Side-chain replacements in a minibinder against an Agromyces DUF4304 protein

The target was a DUF4304 domain-containing protein from Agromyces, or possibly one domain of it.

Target sequence: MVTRRDPVQATFDEFGAKLGLEKRARTWYRRSPGMVGILNLQKSQWGAQYYVNVAFWFTALGAEEFPNEREAHVRSRLDAVLGQADAAELTALLDLDAPIREADRVTELLRVLGGELAPLFEKFTSVAAFRSPAGRELLMRALVRREAQPLVLADA

Starting binder sequence: MDEEYREEIKEALKEFVKEKKMSFDAEDLTDDQLSDALFEFNKVIREVFGDDKPFSEEEIREMLREVLEELQ

The predicted pose of the binder on its target:
Amino acid sequence: MVTRRDPVQATFDEFGAKLGLEKRARTWYRRSPGMVGILNLQKSQWGAQYYVNVAFWFTALGAEEFPNEREAHVRSRLDAVLGQADAAELTALLDLDAPIREADRVTELLRVLGGELAPLFEKFTSVAAFRSPAGRELLMRALVRREAQPLVLADA
Amino acid sequence: MDEEYREEIKEALKEFVKEKKMSFDAEDLTDDQLSDALFEFNKVIREVFGDDKPFSEEEIREMLREVLEELQ
Repeated sequence: MVTRRDPVQATFDEFGAKLGLEKRARTWYRRSPGMVGILNLQKSQWGAQYYVNVAFWFTALGAEEFPNEREAHVRSRLDAVLGQADAAELTALLDLDAPIREADRVTELLRVLGGELAPLFEKFTSVAAFRSPAGRELLMRALVRREAQPLVLADA
Repeated sequence: MDEEYREEIKEALKEFVKEKKMSFDAEDLTDDQLSDALFEFNKVIREVFGDDKPFSEEEIREMLREVLEELQ
């Protein structure tokens, strides 16, 4: 058996490639004219598990080509935007010590990423998208930088 | 934001830090540890207060700094 890249990292590489995302280390980028969508796979310092960070950089507020996820204008954990059962499933899939067959982990992670993460990138391609009801729900669970608040909280 | 409301939030965050026995040292937090702490504080604020207006990340960071200093 080869202990090279763990199955979570490998699955995220496959997902990023399928969506044509640009990759830098453990971060994948989706570009649109007004928004850089950011997917970041963060390994826990405490154990063999991962967190999935999803973030949005507003290009009107800065020209950074590959923004640091931690500096993005809106950022959240993927599990924070899921329902309780789906969040628990994702947490188990991201835990390398969970008793899950590797093929099943890969299949289910791709399903969750495709069904939950990809639509976020597709929906939130502009500041205006964050002013929608769905945007409001995301913002309530996200860390939002001060400079972005007037843009996403403005009434139209 | 109402300063009295902000102080009520800080008191709840202090109790959260004490209950979880979180080991925070503001001078030694890595970038990942700071990010983790900010997400935890944001979650506590939402779960306890149900505030319909989000704090900025910078406001949460300032509250985190104040909480850690006041608990030393």

All structures and effects were computed, by modelling each complex and comparing the predicted interfaces, and none was measured.

Round 1 made Phe39→His + Ser56→Trp in the starting binder, the first reference. Phe39, in the second helix, lay against the target's Arg75, Ser76, Arg77 and Leu143, while Ser56, in a loop, touched its Arg146 and Gln149. Introducing the pair increased the binder's predicted affinity, and this design became the reference. His39 kept the old packing and added a hydrogen bond to Arg75, and Trp56 extended the loop's reach to the target's Val144, Arg145, Val152 and Leu153. Either the polar ring or the broader nonpolar surface could have contributed.

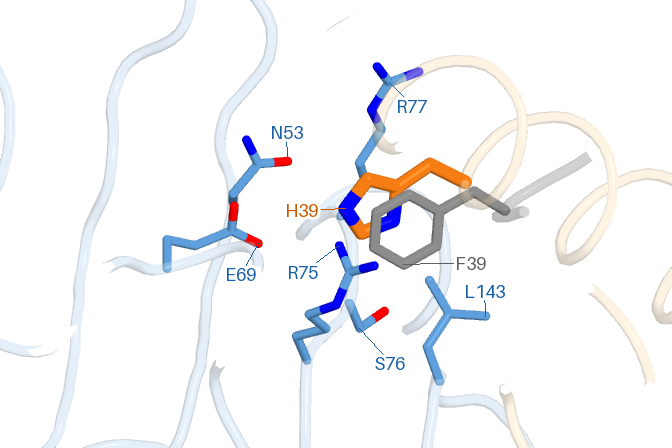
Phe39→His, with the old side chain in gray, the new one in orange, and target residues including Glu69, Arg75, Arg77 and Leu143 in blue. Throughout, dashed lines are the polar contacts of just the one model drawn; the description keeps to bonds found in a majority of the models.

Round 2 tested Asp36→Ser in the second helix, where the aspartate hydrogen-bonded to the target's Gln42 and formed a salt bridge with its Arg77. The model expected binding to fall sharply, and it could not place the variant with confidence. A short, neutral serine cannot form a salt bridge, so the charge pair was probably an important anchor.

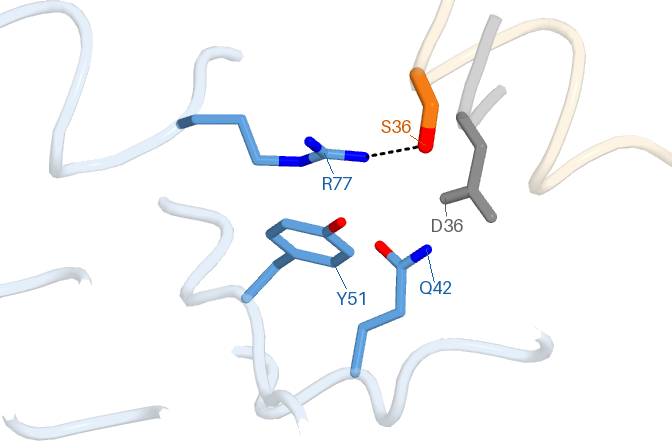
Asp36→Ser with the target's Gln42, Tyr51 and Arg77.

In round 3, Trp56→Gln replaced the ring that covered the target's Val144, Arg145, Arg146, Gln149, Val152 and Leu153. Introducing it was predicted to lower binding greatly. Gln56 hydrogen-bonded to Arg146 and Gln149 but left the rest of the patch. Polar bonds were apparently a poor exchange for covering the valines and leucine.

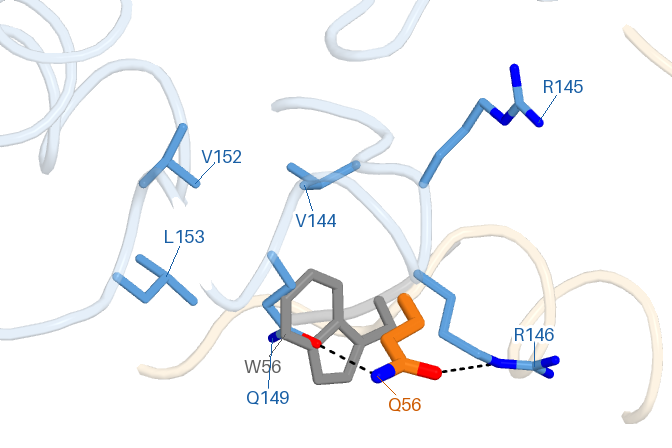
Trp56→Gln with the target's Val144, Arg146, Gln149, Val152 and Leu153.

Round 4 made Lys53→Pro at a loop position that only grazed the target's Met140 and Ala142. Introducing proline into the binder decreased its predicted affinity. The new residue still brushed Met140. Proline restricts the backbone and may have strained the loop, but the contacts offered no clear explanation.

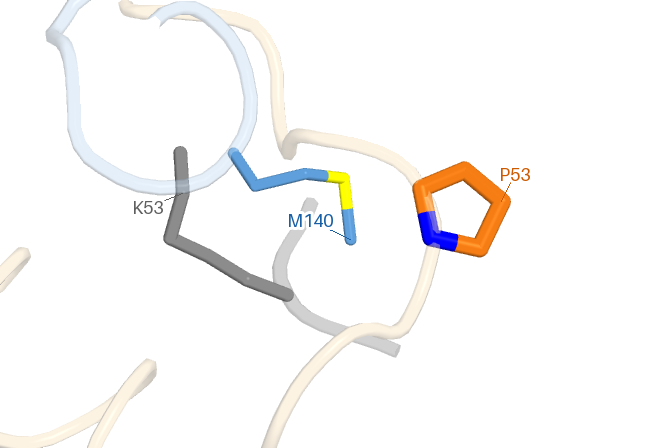
Lys53→Pro near the target's Met140, with the old binder laid onto the new pose.

Round 5 tested Leu38→Val in the second helix, where leucine made glancing contact with the target's Arg75 and Leu143. For this replacement, the model expected binding to fall. Val38 did pack against Leu143, so lost packing was not the evident cause. Valine branches close to the backbone and may have suited the helix less well.

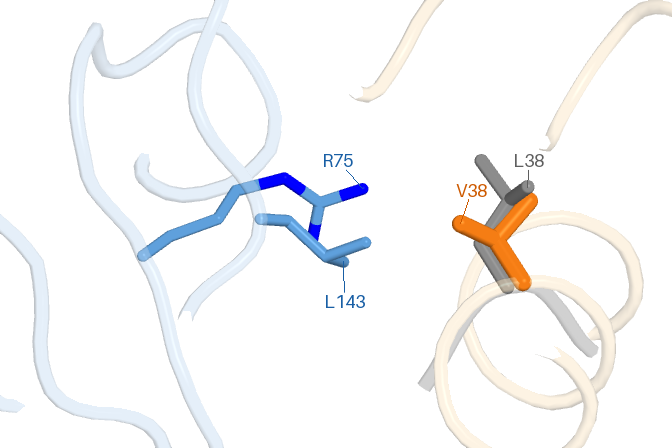
Leu38→Val with the target's Arg75 and Leu143.

Round 6 combined Trp56→Tyr + Glu58→Trp. Trp56 covered the target patch running from Val144 to Leu153, and Glu58, in the third helix, lay against the target's Arg145 and Arg146 and hydrogen-bonded to the latter's backbone. Introducing the pair was predicted to lower binding greatly, and no reliable bound arrangement emerged. A smaller ring at position 56, or bulk in place of an acid beside the arginines, could have been responsible.

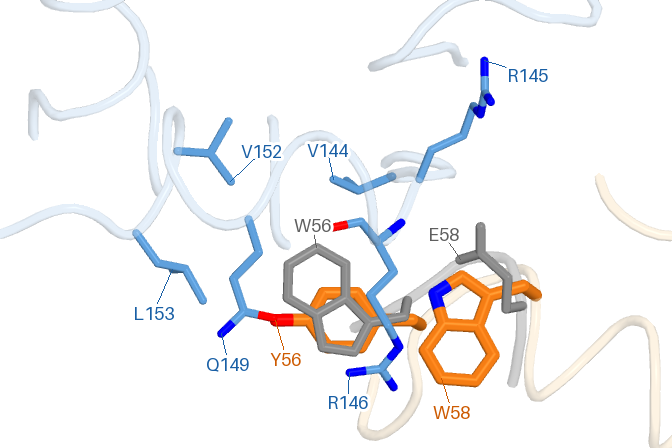
Trp56→Tyr + Glu58→Trp with the target's Val144, Arg145, Arg146 and Leu153, the variant laid onto the earlier design's pose.

Round 7 made Lys53→Arg, keeping the positive charge of the loop residue that skimmed the target's Met140 and Ala142. Introducing arginine decreased the binder's predicted affinity. Like proline, it barely reached Met140. The contacts again left the result unexplained, although charge alone was evidently not enough to stand in for lysine.

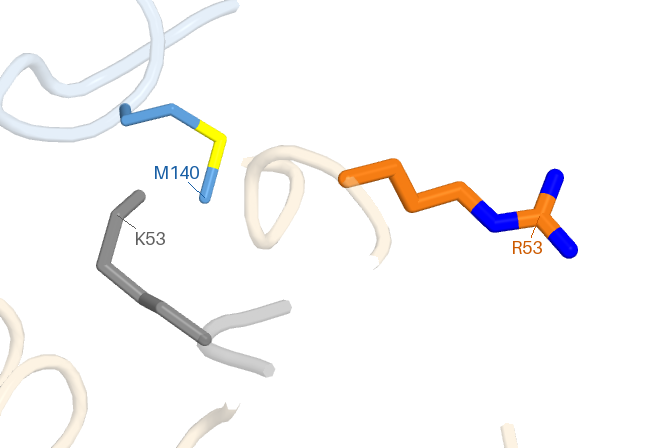
Lys53→Arg near the target's Met140, with the old binder laid onto the new pose.

Round 8 paired Thr30→His + His39→Val. Thr30, in a loop, had no lasting contact with the target, whereas His39 hydrogen-bonded to the target's Arg75 and packed against it, Ser76, Arg77 and Leu143. The model expected binding to fall steeply. His30 also stayed clear of the target, and Val39 touched only Arg77. Valine was probably too small to fill the ring's place, though an indirect effect of His30 could not be excluded.

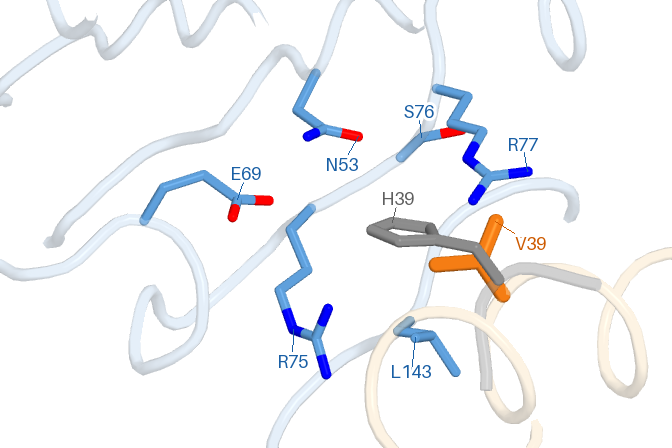
His39→Val with the target's Arg75, Ser76, Arg77 and Leu143.

Round 9 made Asn42→Asp + Glu57→Leu. Asn42, in the second helix, hydrogen-bonded to the backbone of the target's Arg141 and touched its Leu143. Glu57, in the third, formed a salt bridge with the target's Arg75, packed on Leu143 and bonded backbone to backbone with Val144. Introducing both was predicted to lower binding greatly. The binder shifted, leaving Asp42 barely in contact and Leu57 bonded through its backbone to the target's Met140. Aspartate lacks the amide's hydrogen-bond donor and leucine lacks a charge, so either loss might have dislodged it.

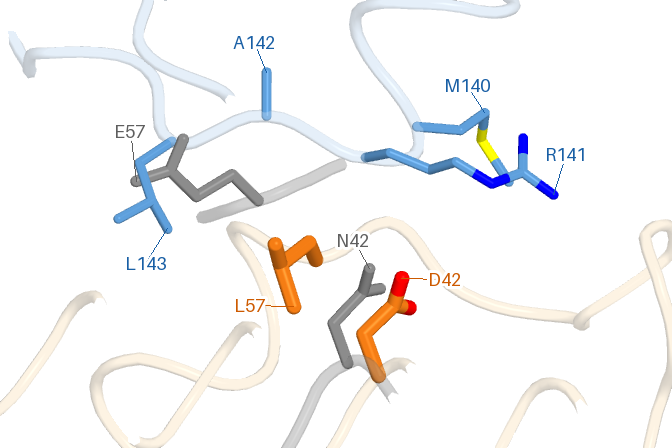
Asn42→Asp + Glu57→Leu with the target's Met140, Arg141, Ala142 and Leu143, the old binder laid onto the new pose.

Round 10 tested Ser35→Tyr in the second helix, where serine sat against the target's Arg70 and hydrogen-bonded to its Arg75. Introducing tyrosine greatly decreased the binder's predicted affinity. Tyr35 packed on both arginines and bonded to the target's Glu69, but the hydrogen bond to Arg75 vanished, as did the one from the binder's Asn42 to the target's Arg141. The ring may have been too large to let the helix sit as before.

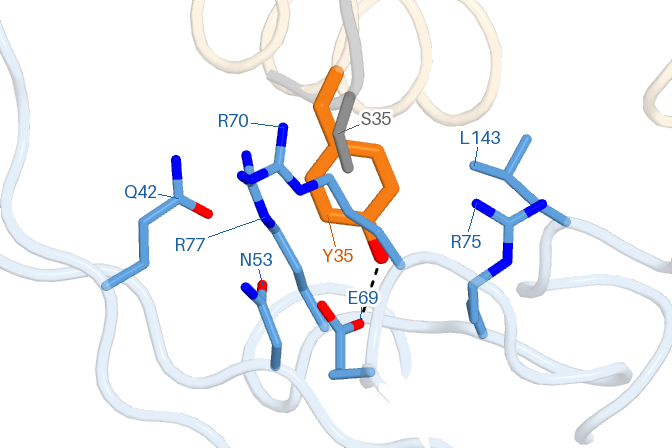
Ser35→Tyr with the target's Glu69, Arg70 and Arg75.

Round 11 combined Asp32→Trp + Glu57→Ile. Asp32, in the second helix, formed a salt bridge with the target's Arg70, and Glu57 formed one with its Arg75 while also contacting Leu143 and Val144. For this pair, the model expected a large fall in binding. Trp32 lay on Arg70, and Ile57 packed on Leu143 and Val144 with the backbone bond intact, but both bridges were gone. Nonpolar packing seemed unable to replace charge pairing, though the cost of each replacement was unknown.

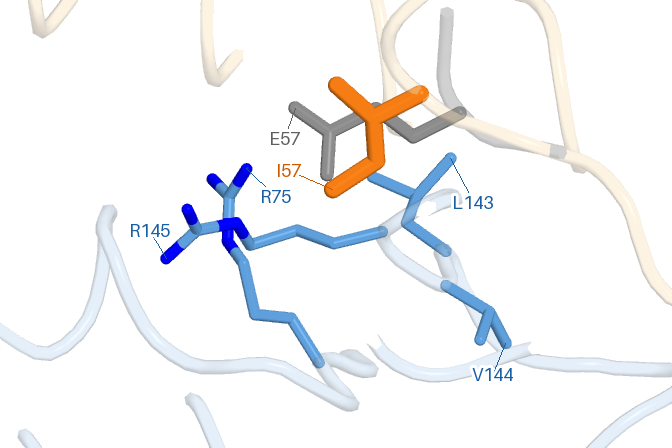
Glu57→Ile with the target's Arg75, Leu143 and Val144.

Round 12 made Asp31→Glu + Asn42→Trp. Asp31, in the second helix, packed and formed a salt bridge with the target's Arg70, while Asn42 touched its Leu143 and bonded to its Arg141 backbone. Introducing the two was predicted to lower binding greatly. Glu31 kept the packing without the bridge. Trp42 spread from the target's Met140 to Leu143 and bonded to the backbones of Arg141 and Ala142. Those added contacts did not explain the decline, which could have reflected crowding or the missing bridge.

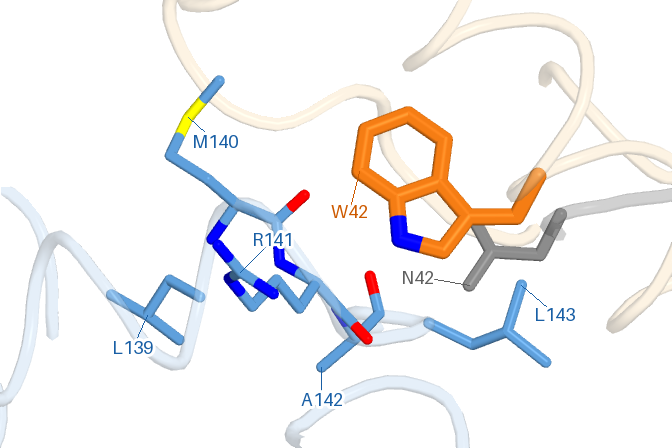
Asn42→Trp with the target's Met140, Arg141, Ala142 and Leu143.

Round 13 tested Arg46→Tyr in the second helix, where the binder's arginine lay against the target's Arg141, bringing like charges together. Introducing tyrosine increased the predicted affinity, and this design became the reference. Tyr46 still packed on Arg141, and the binder's His39 gained a hydrogen bond to the target's Glu69. A neutral ring probably helped by removing repulsion while offering the arginine a flat surface.

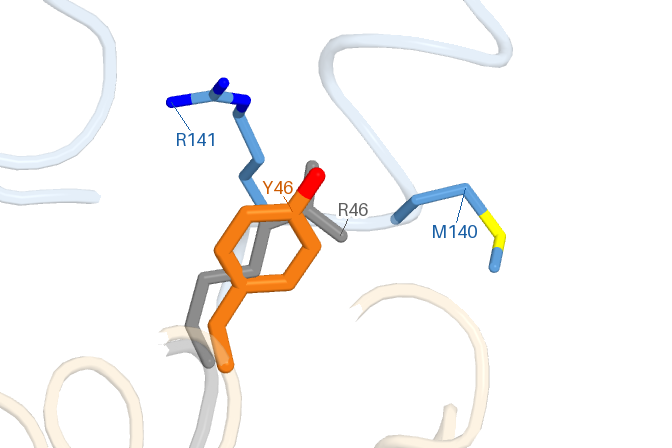
Arg46→Tyr with the target's Met140 and Arg141.

Round 14 paired His39→Phe + Asn42→Gln. His39 now hydrogen-bonded to the target's Glu69 and Arg75 as well as packing beside them, and Asn42 still engaged its Arg141 backbone and Leu143. The model expected binding to fall. Phe39 preserved the packing but could make neither hydrogen bond, and the longer Gln42 bonded to the target's Met140 backbone instead. The binder's Asp31 and Glu40 also lost their salt bridges to the target's Arg70 and Arg77. Either replacement might have upset this polar network.

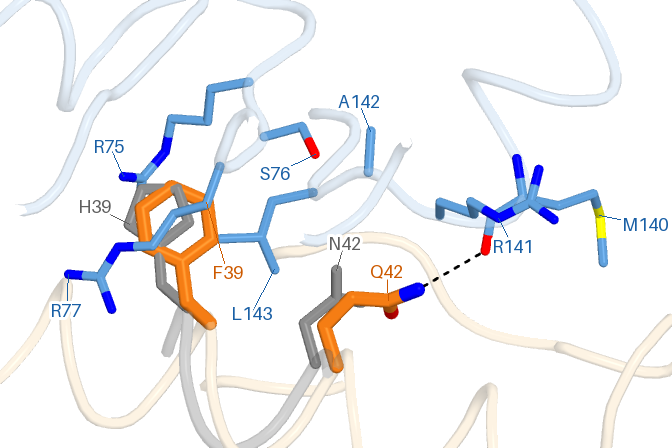
His39→Phe + Asn42→Gln with the target's Arg75, Arg77, Met140, Arg141 and Leu143.

Round 15 made Trp56→Ser, restoring the starting residue where tryptophan lay across the target's Val144, Arg145, Arg146, Gln149 and Leu153. Introducing serine was predicted to lower binding. Ser56 reached only Arg146. Together with the glutamine result, this suggested that the patch needed a broad ring and that Trp56 had contributed to the gain in round 1.

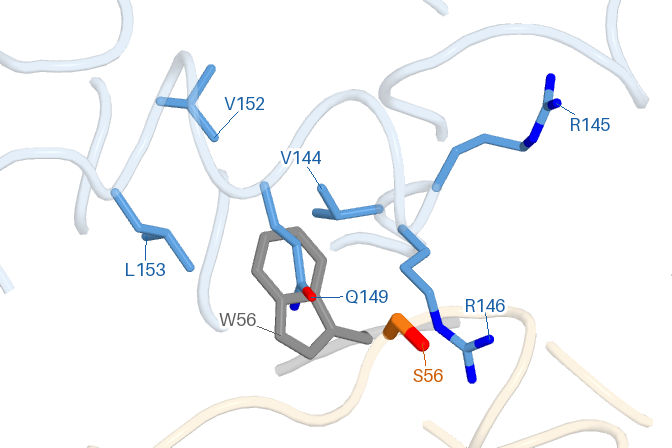
Trp56→Ser with the target's Val144, Arg145, Arg146, Gln149 and Leu153.

Round 16 combined Asp32→Glu + Asn42→Gln, lengthening both the acid paired with the target's Arg70 and the amide bonded to its Arg141 backbone. Introducing them decreased the binder's predicted affinity. Glu32 turned toward the target's Gln42 and Gln45, the binder's Gln42 again bonded to the Met140 backbone, and its Asp31 lost hold of Arg70. Asn42→Gln was shared with round 14, which cast suspicion on it without isolating it.

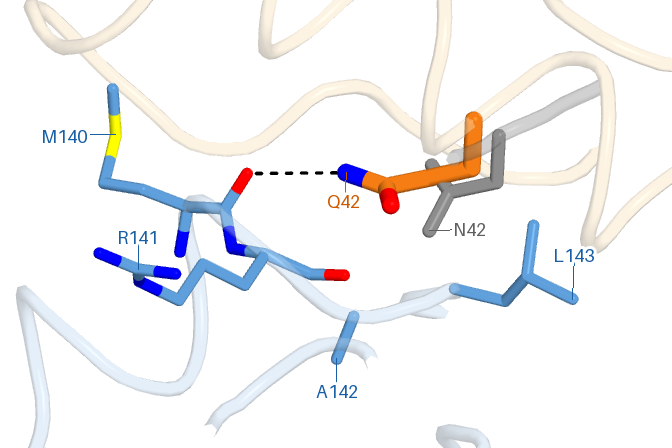
Asn42→Gln with the target's Met140, Arg141, Ala142 and Leu143.

Round 17 made Arg6→Phe + Asp51→Gly. Arg6, in the first helix, had no steady contact with the target, and Asp51, in a loop, rested on the target's Met140. The model expected binding to fall sharply. Phe6 remained away from the interface, Gly51 scarcely touched Met140, and the binder's Lys53 no longer packed on the target's Arg141. Glycine may have loosened the loop, or phenylalanine may have disturbed the binder's fold.

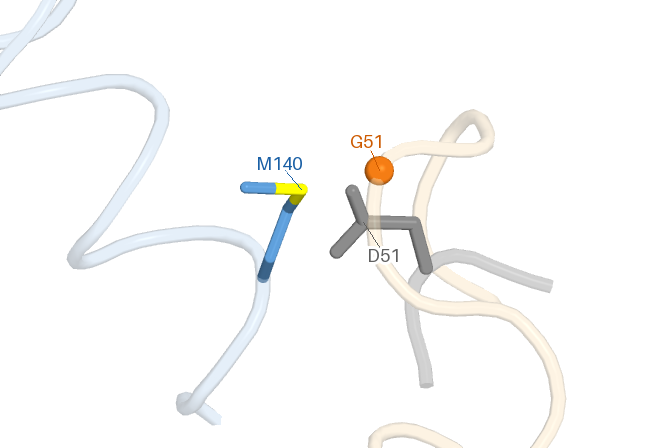
Asp51→Gly with the target's Met140.

Round 18 tested Asp31→Glu alone, at the position that packed and formed a salt bridge with the target's Arg70. Introducing it was predicted to leave binding essentially intact, and the reference was kept. Glu31 retained the packing but not the bridge, which therefore seemed dispensable. Although the reference had since changed, this pointed to Trp42 as the likelier cause of the decline in round 12.

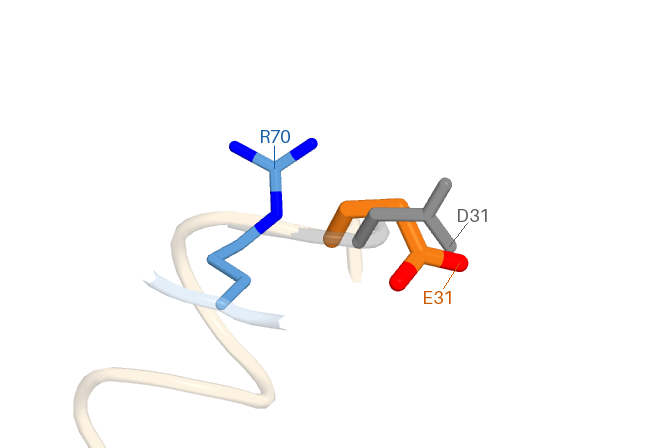
Asp31→Glu with the target's Arg70.

Round 19 tested Asp32→Glu alone, replacing the other aspartate bridged to the target's Arg70. Introducing it left the predicted affinity about unchanged, and the reference again stayed. Glu32 hydrogen-bonded to the target's Gln42 instead, and the binder's Asp31 also let go of Arg70. The Arg70 bridges thus appeared replaceable, making Asn42→Gln the probable source of the loss in round 16.

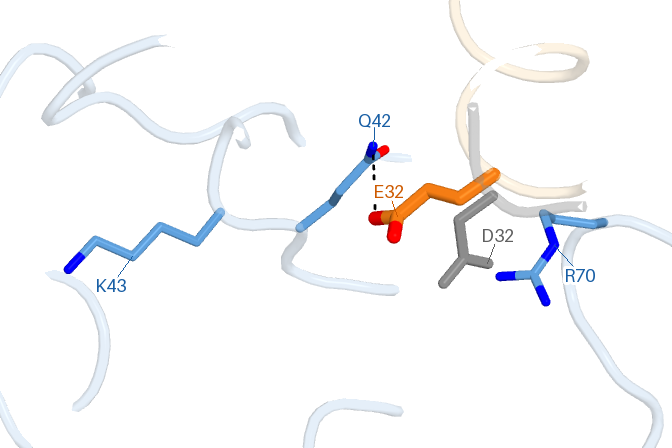
Asp32→Glu with the target's Gln42, Lys43 and Arg70.

The best design overall was that of round 13, carrying Phe39→His + Arg46→Tyr + Ser56→Trp. Its interface was modelled with confidence, and it was predicted to bind better than the starting design.

Final binder sequence: MDEEYREEIKEALKEFVKEKKMSFDAEDLTDDQLSDALHEFNKVIYEVFGDDKPFWEEEIREMLREVLEELQ

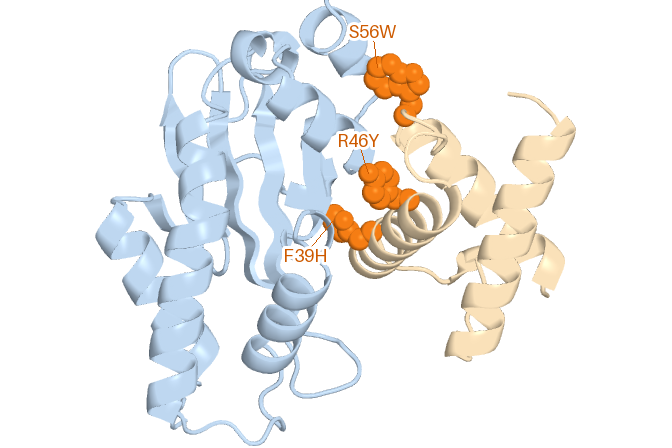
The final complex, with the target in pale blue, the binder in pale orange and the side chains that differ from the start as orange spheres.

Against this arginine-rich target, the predictions favored acids on the binder at position 36, facing the target's Arg77, and probably at 57, facing its Arg75, although Glu57 was never replaced alone. Between them they favored a small serine at 35 and a ring at 39, where histidine added hydrogen bonds but was never compared with phenylalanine in isolation. Positions 31 and 32, near the target's Arg70, each accepted aspartate or glutamate.

Along the target's stretch from Met140 to Leu153, the predictions favored the short amide of Asn42 against the backbone, neutral Tyr46 against Arg141, and the broad ring of Trp56 over the patch containing Val144 and Leu153. The binder's Leu38 and Lys53 were best left alone, as were Asp51 and Glu58 on the weaker evidence of paired replacements. The features to avoid were a positive charge at 46, bulk at 35, a longer side chain at 42, a small or polar one at 56, and removal of the acids facing Arg75 and Arg77.